Biochemist: The target is a transcriptional regulator from Erysipelotrichales, possibly just one domain of it: MVKIYQSFNDIPSIFESKLRIQLLSYLHVAPFTFSKLKKMCNYSDGKIVGQLNVLIKEGYITQKKEIVNNKPQSTYTISEFGNQQFIDYIEFIKKLK

The starting binder is a nanobody, numbered sequentially along its chain: QVQLQESGGGLVQAGGSLRLSCAASGSIVGNYPSGWYRQAPGKQRELVAAISLSGVITYANSVKGRFTISRDNAANTVYLQMNSLKPEDTAVYYCNVQAPDGSGIYQHYWGQGTQVTVSS

Structure prediction before any mutation:
Amino acid sequence: MVKIYQSFNDIPSIFESKLRIQLLSYLHVAPFTFSKLKKMCNYSDGKIVGQLNVLIKEGYITQKKEIVNNKPQSTYTISEFGNQQFIDYIEFIKKLK
Amino acid sequence: QVQLQESGGGLVQAGGSLRLSCAASGSIVGNYPSGWYRQAPGKQRELVAAISLSGVITYANSVKGRFTISRDNAANTVYLQMNSLKPEDTAVYYCNVQAPDGSGIYQHYWGQGTQVTVSS
């Protein structure tokens, strides 16, 4: 059996932020616009954008920008890498009980 | 402009090994997430293995313990070592990099693919 995480030292640093975990938990379920994510998070816009950018650069999520009703809109989607990593993290946490 | 070229595919007997290479243009591999995907006839393209910017690695469950992804940043190359190959591993294998386009938006860039065929 291949094990994903054996100890706390195996957990990527991406999961050391409550906000990053929260964002991934939403995006694991469905794509969301920035507007929607902002409503679900109790953080400043700058903090949310900053953490979304970390997730993008690490390959956990992707961003699509488009113009809707003459306004720019960003939609975020979890990547296959990000989804697998989030699942591995949750499975490790579940094993602690 | 990101260009990716896979090599190392071929025909191999079950239980055999192959090493795939993906040469990237520019200084891409050490600066952006990269990985390997595969697509068998009649199936959707699926993740095989990926490595994040910081070096975090993920494998599909079907290849864990048999396949190893690695990168050589100086050579700008991503590798996939495939051991204990099974007929179910038969597919076209694609290299992938996630890097910003001219507008700064991260896009997936794909190679042309390399065929891996595992005979029983």
């Amino acid at each position: 059996m291949v094990k994903i995480y054996q100890s706390f030292n195996d957990i990527p640093s991406i999961f050391e932020s409550k906000l990053r975990i929260q964002l991934l938990s939403y995006l694991h379920v469905a794509p969301f616009t920035f507007s929607k994510l902002k409503k679900m998070c109790n953080y400043s816009d700058g903090k949310i954008v900053g953490q979304l950018n970390v997730l993008i650069k690490e390959g956990y999520i992707t961003q699509k920008k488009e113009i809707v009703n003459n306004k720019p809109q960003s939609t975020y989607t979890i990547s296959e890498f990000g989804n697998q990593q989030f699942i591995d993290y949750i499975e490790f946490i579940k094993k602690l009980k | 402009q990101v260009q990716l070229q896979e090599s190392g595919g071929g025909l191999v007997q079950a239980g055999g090994s192959l090493r795939l290479s993906c040469a990237a243009s520019g200084s891409i591999v050490g600066n952006y997430p990269s990985g390997w995907y595969r697509q068998a006839p009649g199936k959707q393209r699926e993740l095989v293995a990926a490595i994040s910017l910081s070096g975090v690695i993920t494998y599909a469950n079907s290849v864990k313990g048999r396949f190893t992804i690695s990168r050589d940043n100086a050579a700008n190359t991503v590798y996939l070592q495939m051991n204990s190959l099974k007929p179910e591993d038969t597919a076209v294998y694609y290299c992938n990099v996630q890097a910003p386009d001219g507008s700064g938006i991260y896009q997936h860039y794909w190679g042309q693919g390399t065929q891996v065929t595992v005979s029983s």

Structural biologist: All structures and effects on binding here are predictions from computer models of the interface, not measurements.

Biochemist: The first step is L53S + T58L + I105P. What do those binder residues touch, and what happens?

Structural biologist: In CDR2, L53 rests against the target's K57 and E58, while T58 meets its F81 and Q84 and hydrogen-bonds to Q85. I105, in CDR3, lies against the target's K65. Predicted binding is far weaker, and no reliable pose emerges. Leucine cannot make threonine's side-chain hydrogen bond and proline constrains the loop, but their effects cannot be separated.

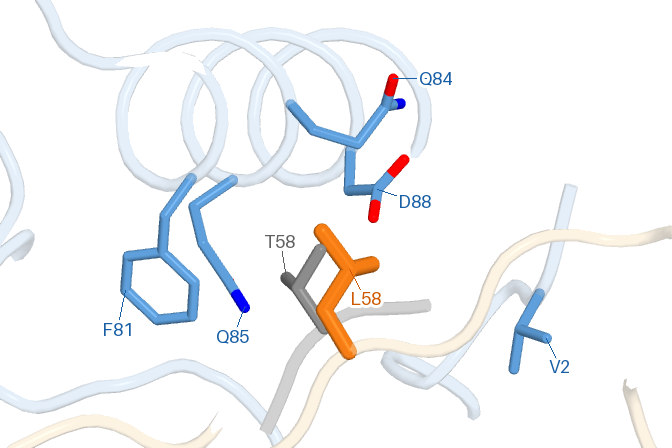
T58L beside the target's F81, Q84 and Q85, with the old side chain gray, the new one orange and target residues blue. Throughout, dashed lines are the polar contacts of just the one model drawn; the text counts only contacts that most of the models share.

Biochemist: What about I57M + Y59K, both in CDR2?

Structural biologist: The binder's I57 makes a backbone hydrogen bond with the target's Q85, and its Y59 just grazes the target's Q84. The pair is expected to hurt badly, with no dependable placement. Those contacts don't explain why, since methionine keeps the same backbone.

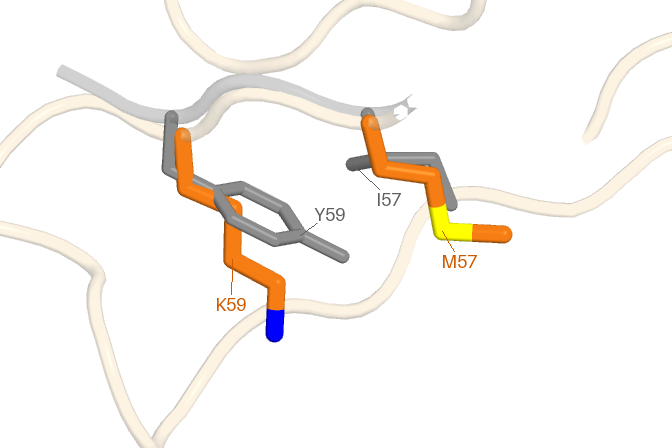
I57M + Y59K, with no target residue near enough to be drawn.

Biochemist: How does I57T + T58R + Q98F fare?

Structural biologist: The first two positions hydrogen-bond to the target's Q85, and Q98 in CDR3 brushes its G59 and T62. The combination is predicted to be strongly deleterious, leaving the pose uncertain. Arginine may be too bulky beside the target's F81 helix, though it isn't tested alone.

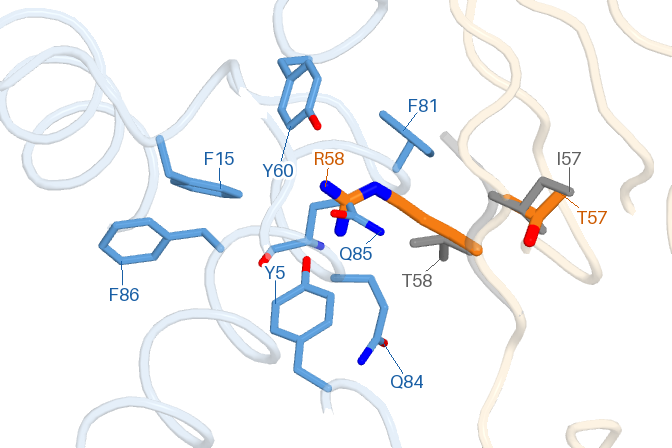
T58R and I57T, laid onto the earlier pose near the target's F81, Q84 and Q85.

Biochemist: And P33R + L53D?

Structural biologist: P33, in CDR1, sits against the target's E58 and G59, and L53 against its K57 and E58. Predicted binding becomes much weaker, and the complex cannot be placed with confidence. Arginine might crowd the space a compact proline fills, or aspartate might repel the target's E58.

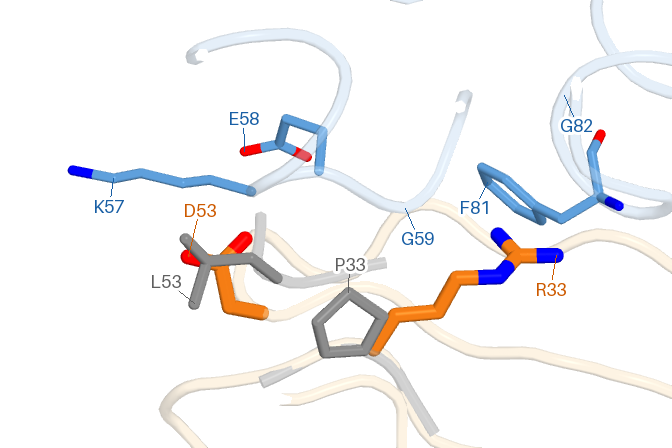
P33R + L53D, overlaid on the earlier pose beside the target's K57, E58 and G59.

Biochemist: Suppose CDR3 takes Q98R + I105V.

Structural biologist: Q98 only skims the target's G59 and T62, whereas I105 leans on its K65. This is expected to hurt greatly, and no trustworthy pose results. The shorter valine could lose its reach to that lysine, but either replacement might be responsible.

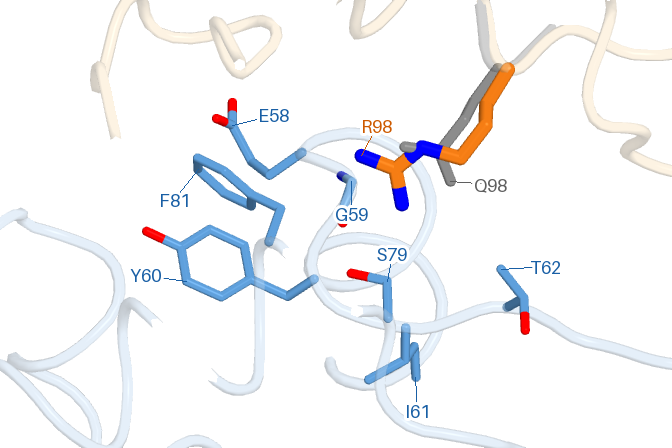
Q98R, superposed on the earlier pose near the target's G59 and T62.

Biochemist: What does S52D + Y59F do in CDR2?

Structural biologist: S52 hydrogen-bonds to the target's E58 and touches its F81, while Y59 lies at the fringe of its Q84. The prediction is a severely deleterious change, without a settled pose. Aspartate would trade a hydrogen-bond donor for a negative charge beside a glutamate, which is a plausible cause.

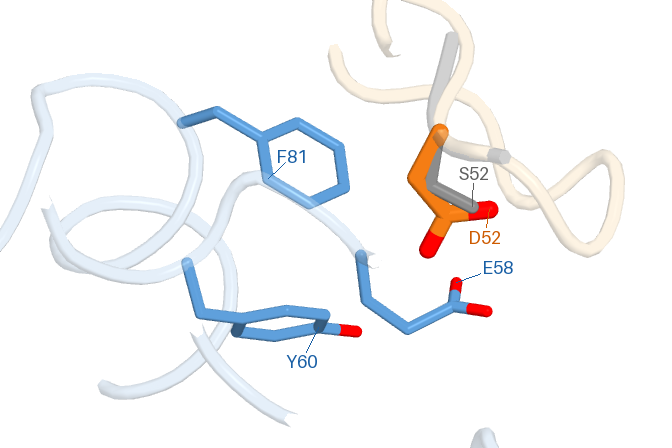
S52D, laid onto the earlier pose by the target's E58, Y60 and F81.

Biochemist: Next comes L53V + Q98L + H108L.

Structural biologist: L53 contacts the target's K57 and E58. Q98 has glancing contact with its G59 and T62, as does H108, in CDR3, with T62. Far weaker binding is predicted, with no convincing arrangement. The old contacts offer little explanation.

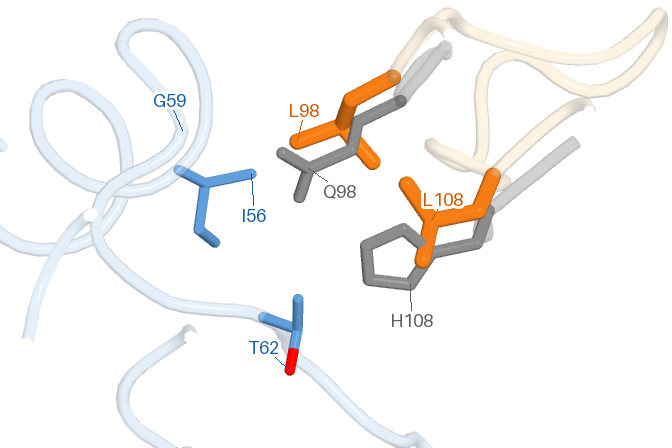
Q98L and H108L near the target's I56, G59 and T62.

Biochemist: What follows from V56F + Y106D?

Structural biologist: The binder's V56, in CDR2, nestles against the target's P12 and F81, and Y106, in CDR3, covers the target's I56 and K57. Together the replacements are expected to hurt a great deal, and the pose is unresolved. Phenylalanine may overfill valine's space, while aspartate gives up a broad aromatic surface.

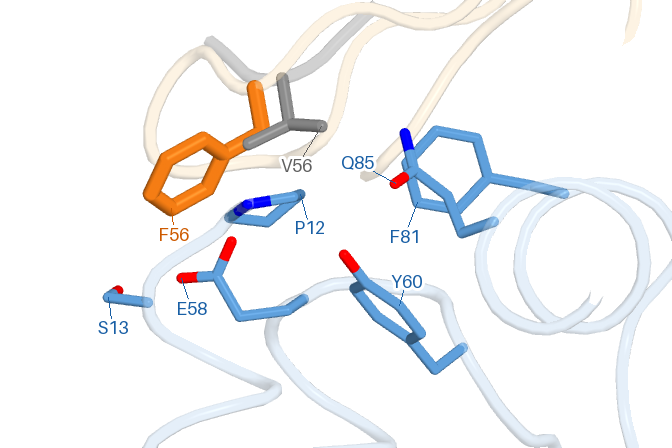
V56F near the target's P12, F81 and Q85.

Biochemist: How about L53Y + S54G in CDR2?

Structural biologist: L53 lies along the target's K57 and E58, and S54 holds that glutamate through both backbone and side-chain hydrogen bonds. This is predicted to be highly deleterious, with no firm pose. Glycine removes the hydroxyl and loosens the loop, which could matter, although tyrosine may contribute too.

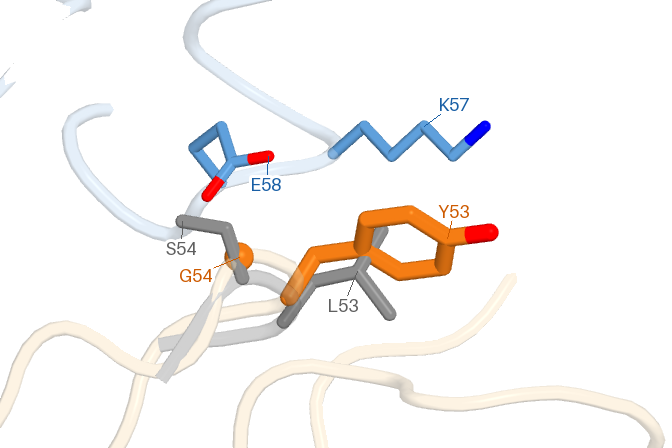
L53Y + S54G beside the target's K57 and E58.

Biochemist: And L53R + H108E?

Structural biologist: L53 again starts against the target's K57 and E58, with H108 just reaching its T62. Predicted binding is stronger, so this becomes the baseline. R53 keeps leucine's partners, and E108 makes fuller contact with T62. Arginine's long stem may stand in for leucine while its charge suits the target's E58, but no salt bridge appears, and the credit belongs to the pair.

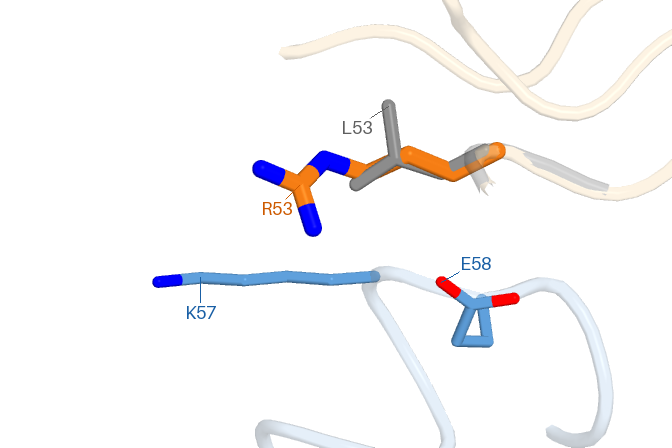
L53R beside the target's K57 and E58.

Biochemist: On that baseline, what does V56P + Y106L give?

Structural biologist: The binder's V56 touches the target's P12 and F81, and Y106 its I56 and K57. The change is expected to hurt substantially and yields no reliable pose, so the baseline stays. Proline could distort CDR2, and leucine, like aspartate earlier, lacks tyrosine's ring. These positions only change together, so either could be the sensitive one.

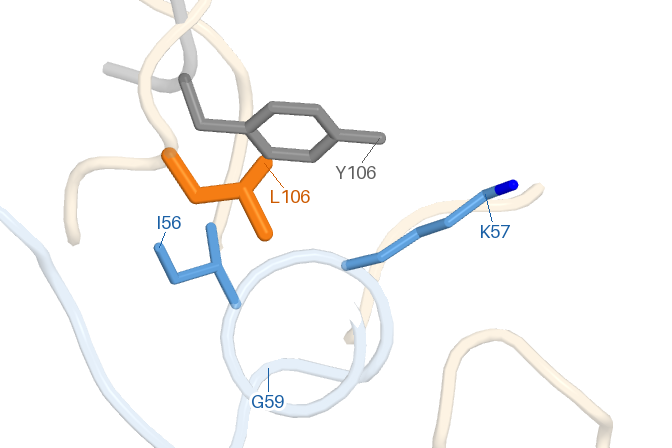
Y106L by the target's I56, K57 and G59.

Biochemist: Then T58A + Q98R?

Structural biologist: In the baseline, the binder's T58 meets the target's F81 and Q84, while Q98 brushes its I56, G59, T62 and S79. The pair is predicted to be beneficial, and both are carried forward. A58 fits against the target's F81, Q84 and Q85, and R98 hydrogen-bonds to the backbone of its G59 and rests on T62. In the binder's framework, L47 gains a backbone hydrogen bond with the target's E80, and K64 a salt bridge with its D88. Perhaps the smaller alanine lets that helix settle closer. Q98R fared differently alongside I105V on the starting design, so context seems to matter.

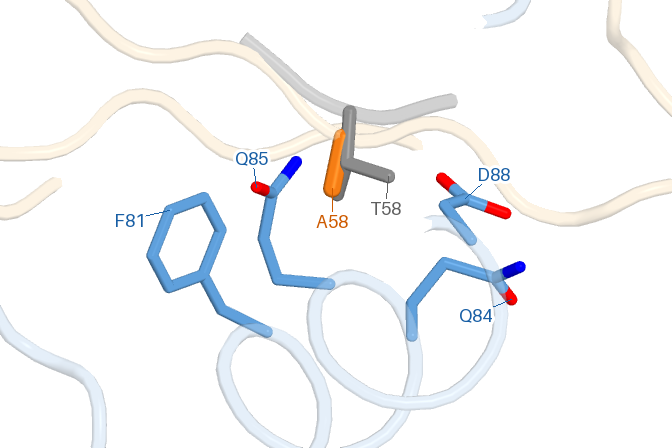
T58A against the target's F81, Q84, Q85 and D88.

Biochemist: What happens with P33L + R53L?

Structural biologist: P33 touches the target's E58 and G59, and R53 its K57 and E58. Predicted binding is weaker, and the baseline holds. L33 now meets the target's G59 and F81, and L53 only K57. The binder's V56 gains contact with the target's Q85, but S54 loses its backbone hydrogen bond to the target's E58. A loosened hold on that glutamate is the likely cost.

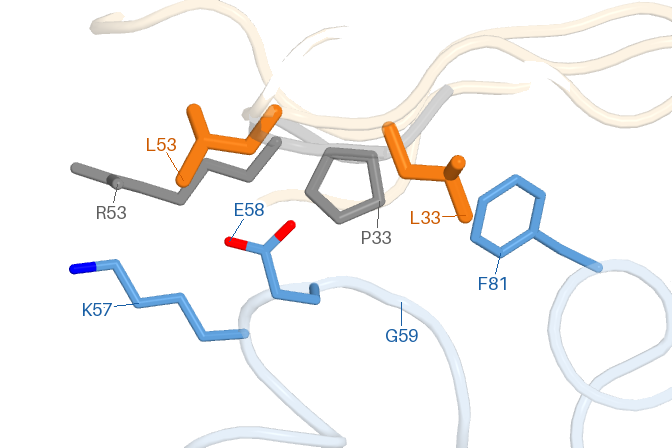
P33L + R53L around the target's K57, E58, G59 and F81.

Biochemist: And R53L + R98F?

Structural biologist: R53 lies against the target's K57 and E58, while R98 hydrogen-bonds to its G59 backbone and contacts T62. This is predicted to be strongly deleterious, with the placement uncertain, and neither is kept. Phenylalanine cannot make that hydrogen bond, though this alone may not explain the result.

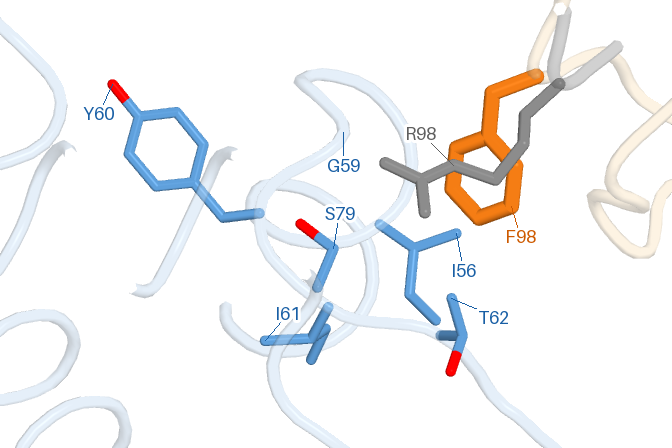
R98F near the target's I56, G59 and T62.

Biochemist: What about R53L + R98F + E108H?

Structural biologist: R53 and R98 start with the contacts just described, and E108 by now has no consistent partner on the target. The trio is expected to help, and it becomes the baseline. L53 touches the target's E58, F98 spreads over its I56, G59 and T62, and H108 grazes T62. The binder's Y59 also gains contact with the target's I4.

Only position 108 differs from the previous variant, so histidine makes the difference in this setting, though its faint contact doesn't explain how. Possibly glutamate is tolerated with arginine at 98 but uncomfortable with phenylalanine there. The ring itself seems suited to the nonpolar surfaces it covers.

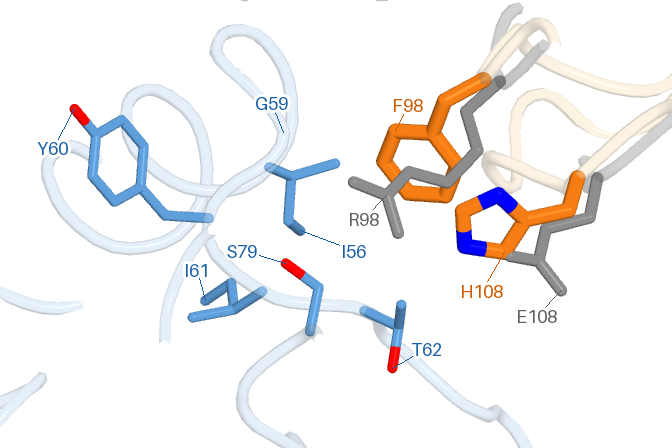
R98F and E108H near the target's I56, G59 and T62.

Biochemist: How does A50Y + S52W do in CDR2?

Structural biologist: Both small residues sit against the target's F81, and S52 also touches and hydrogen-bonds to its E58. Predicted binding is much weaker, so the baseline stays. The nanobody adopts a different pose, with Y50 against the target's V29, and W52 hydrogen-bonded to its S25 backbone among Y26, V29, F32 and M40. The two large rings probably cannot fit at the original site.

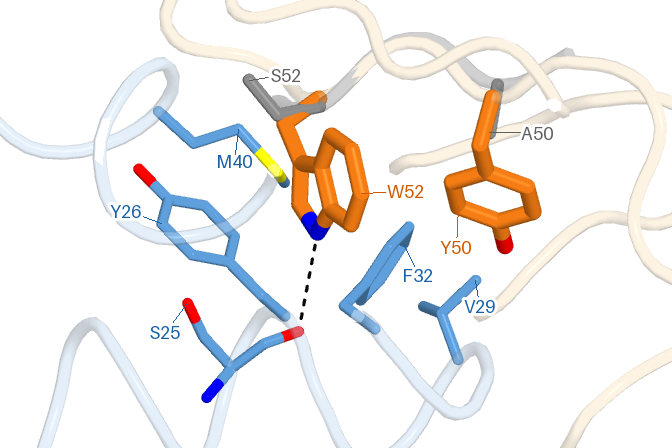
S52W and A50Y, with the old binder laid onto the new pose, near the target's S25, Y26, V29, F32 and M40.

Biochemist: Which design comes out best overall?

Structural biologist: The baseline from R53L + R98F + E108H: QVQLQESGGGLVQAGGSLRLSCAASGSIVGNYPSGWYRQAPGKQRELVAAISLSGVIAYANSVKGRFTISRDNAANTVYLQMNSLKPEDTAVYYCNVFAPDGSGIYQHYWGQGTQVTVSS

Positions 53 and 108 are back to their starting residues, leaving only T58A + Q98F. Its predicted binding is far stronger than the starting design's, and its interface is modelled with confidence.

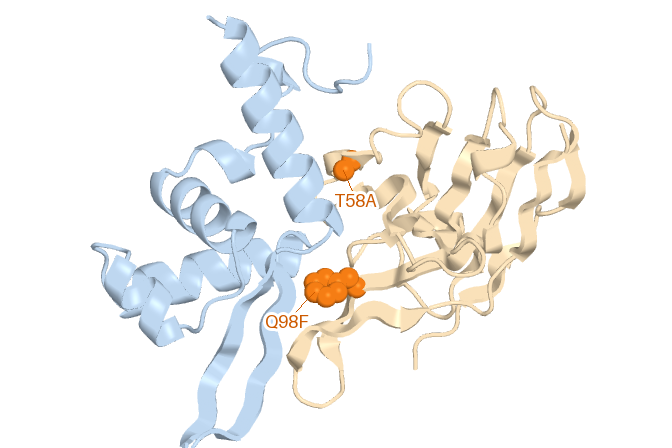
The final complex, with the target pale blue, the binder pale orange and side chains that differ from the start as orange spheres.

Biochemist: So what does this target want from a binder?

Structural biologist: The predictions favor compact residues around the target's E58 and F81: serines at binder positions 52 and 54 to hydrogen-bond with the glutamate, proline at 33, valine at 56, and alanines at 50 and 58. Position 53 accommodates leucine or arginine. The binder's I57 backbone, N61 and K64 supply polar links to the target's Q85, Q84 and D88, respectively.

In CDR3, they favor aromatic F98 and Y106 around the target's I56, histidine at 108 when 98 is phenylalanine, and I105 against the target's K65.

They disfavor bulk at binder positions 33, 50, 52 and 58, acidic residues facing the target's E58, loss of the serine hydroxyls or the Y106 ring, and E108 combined with F98. Because replacements come in groups, most of these preferences remain inferences.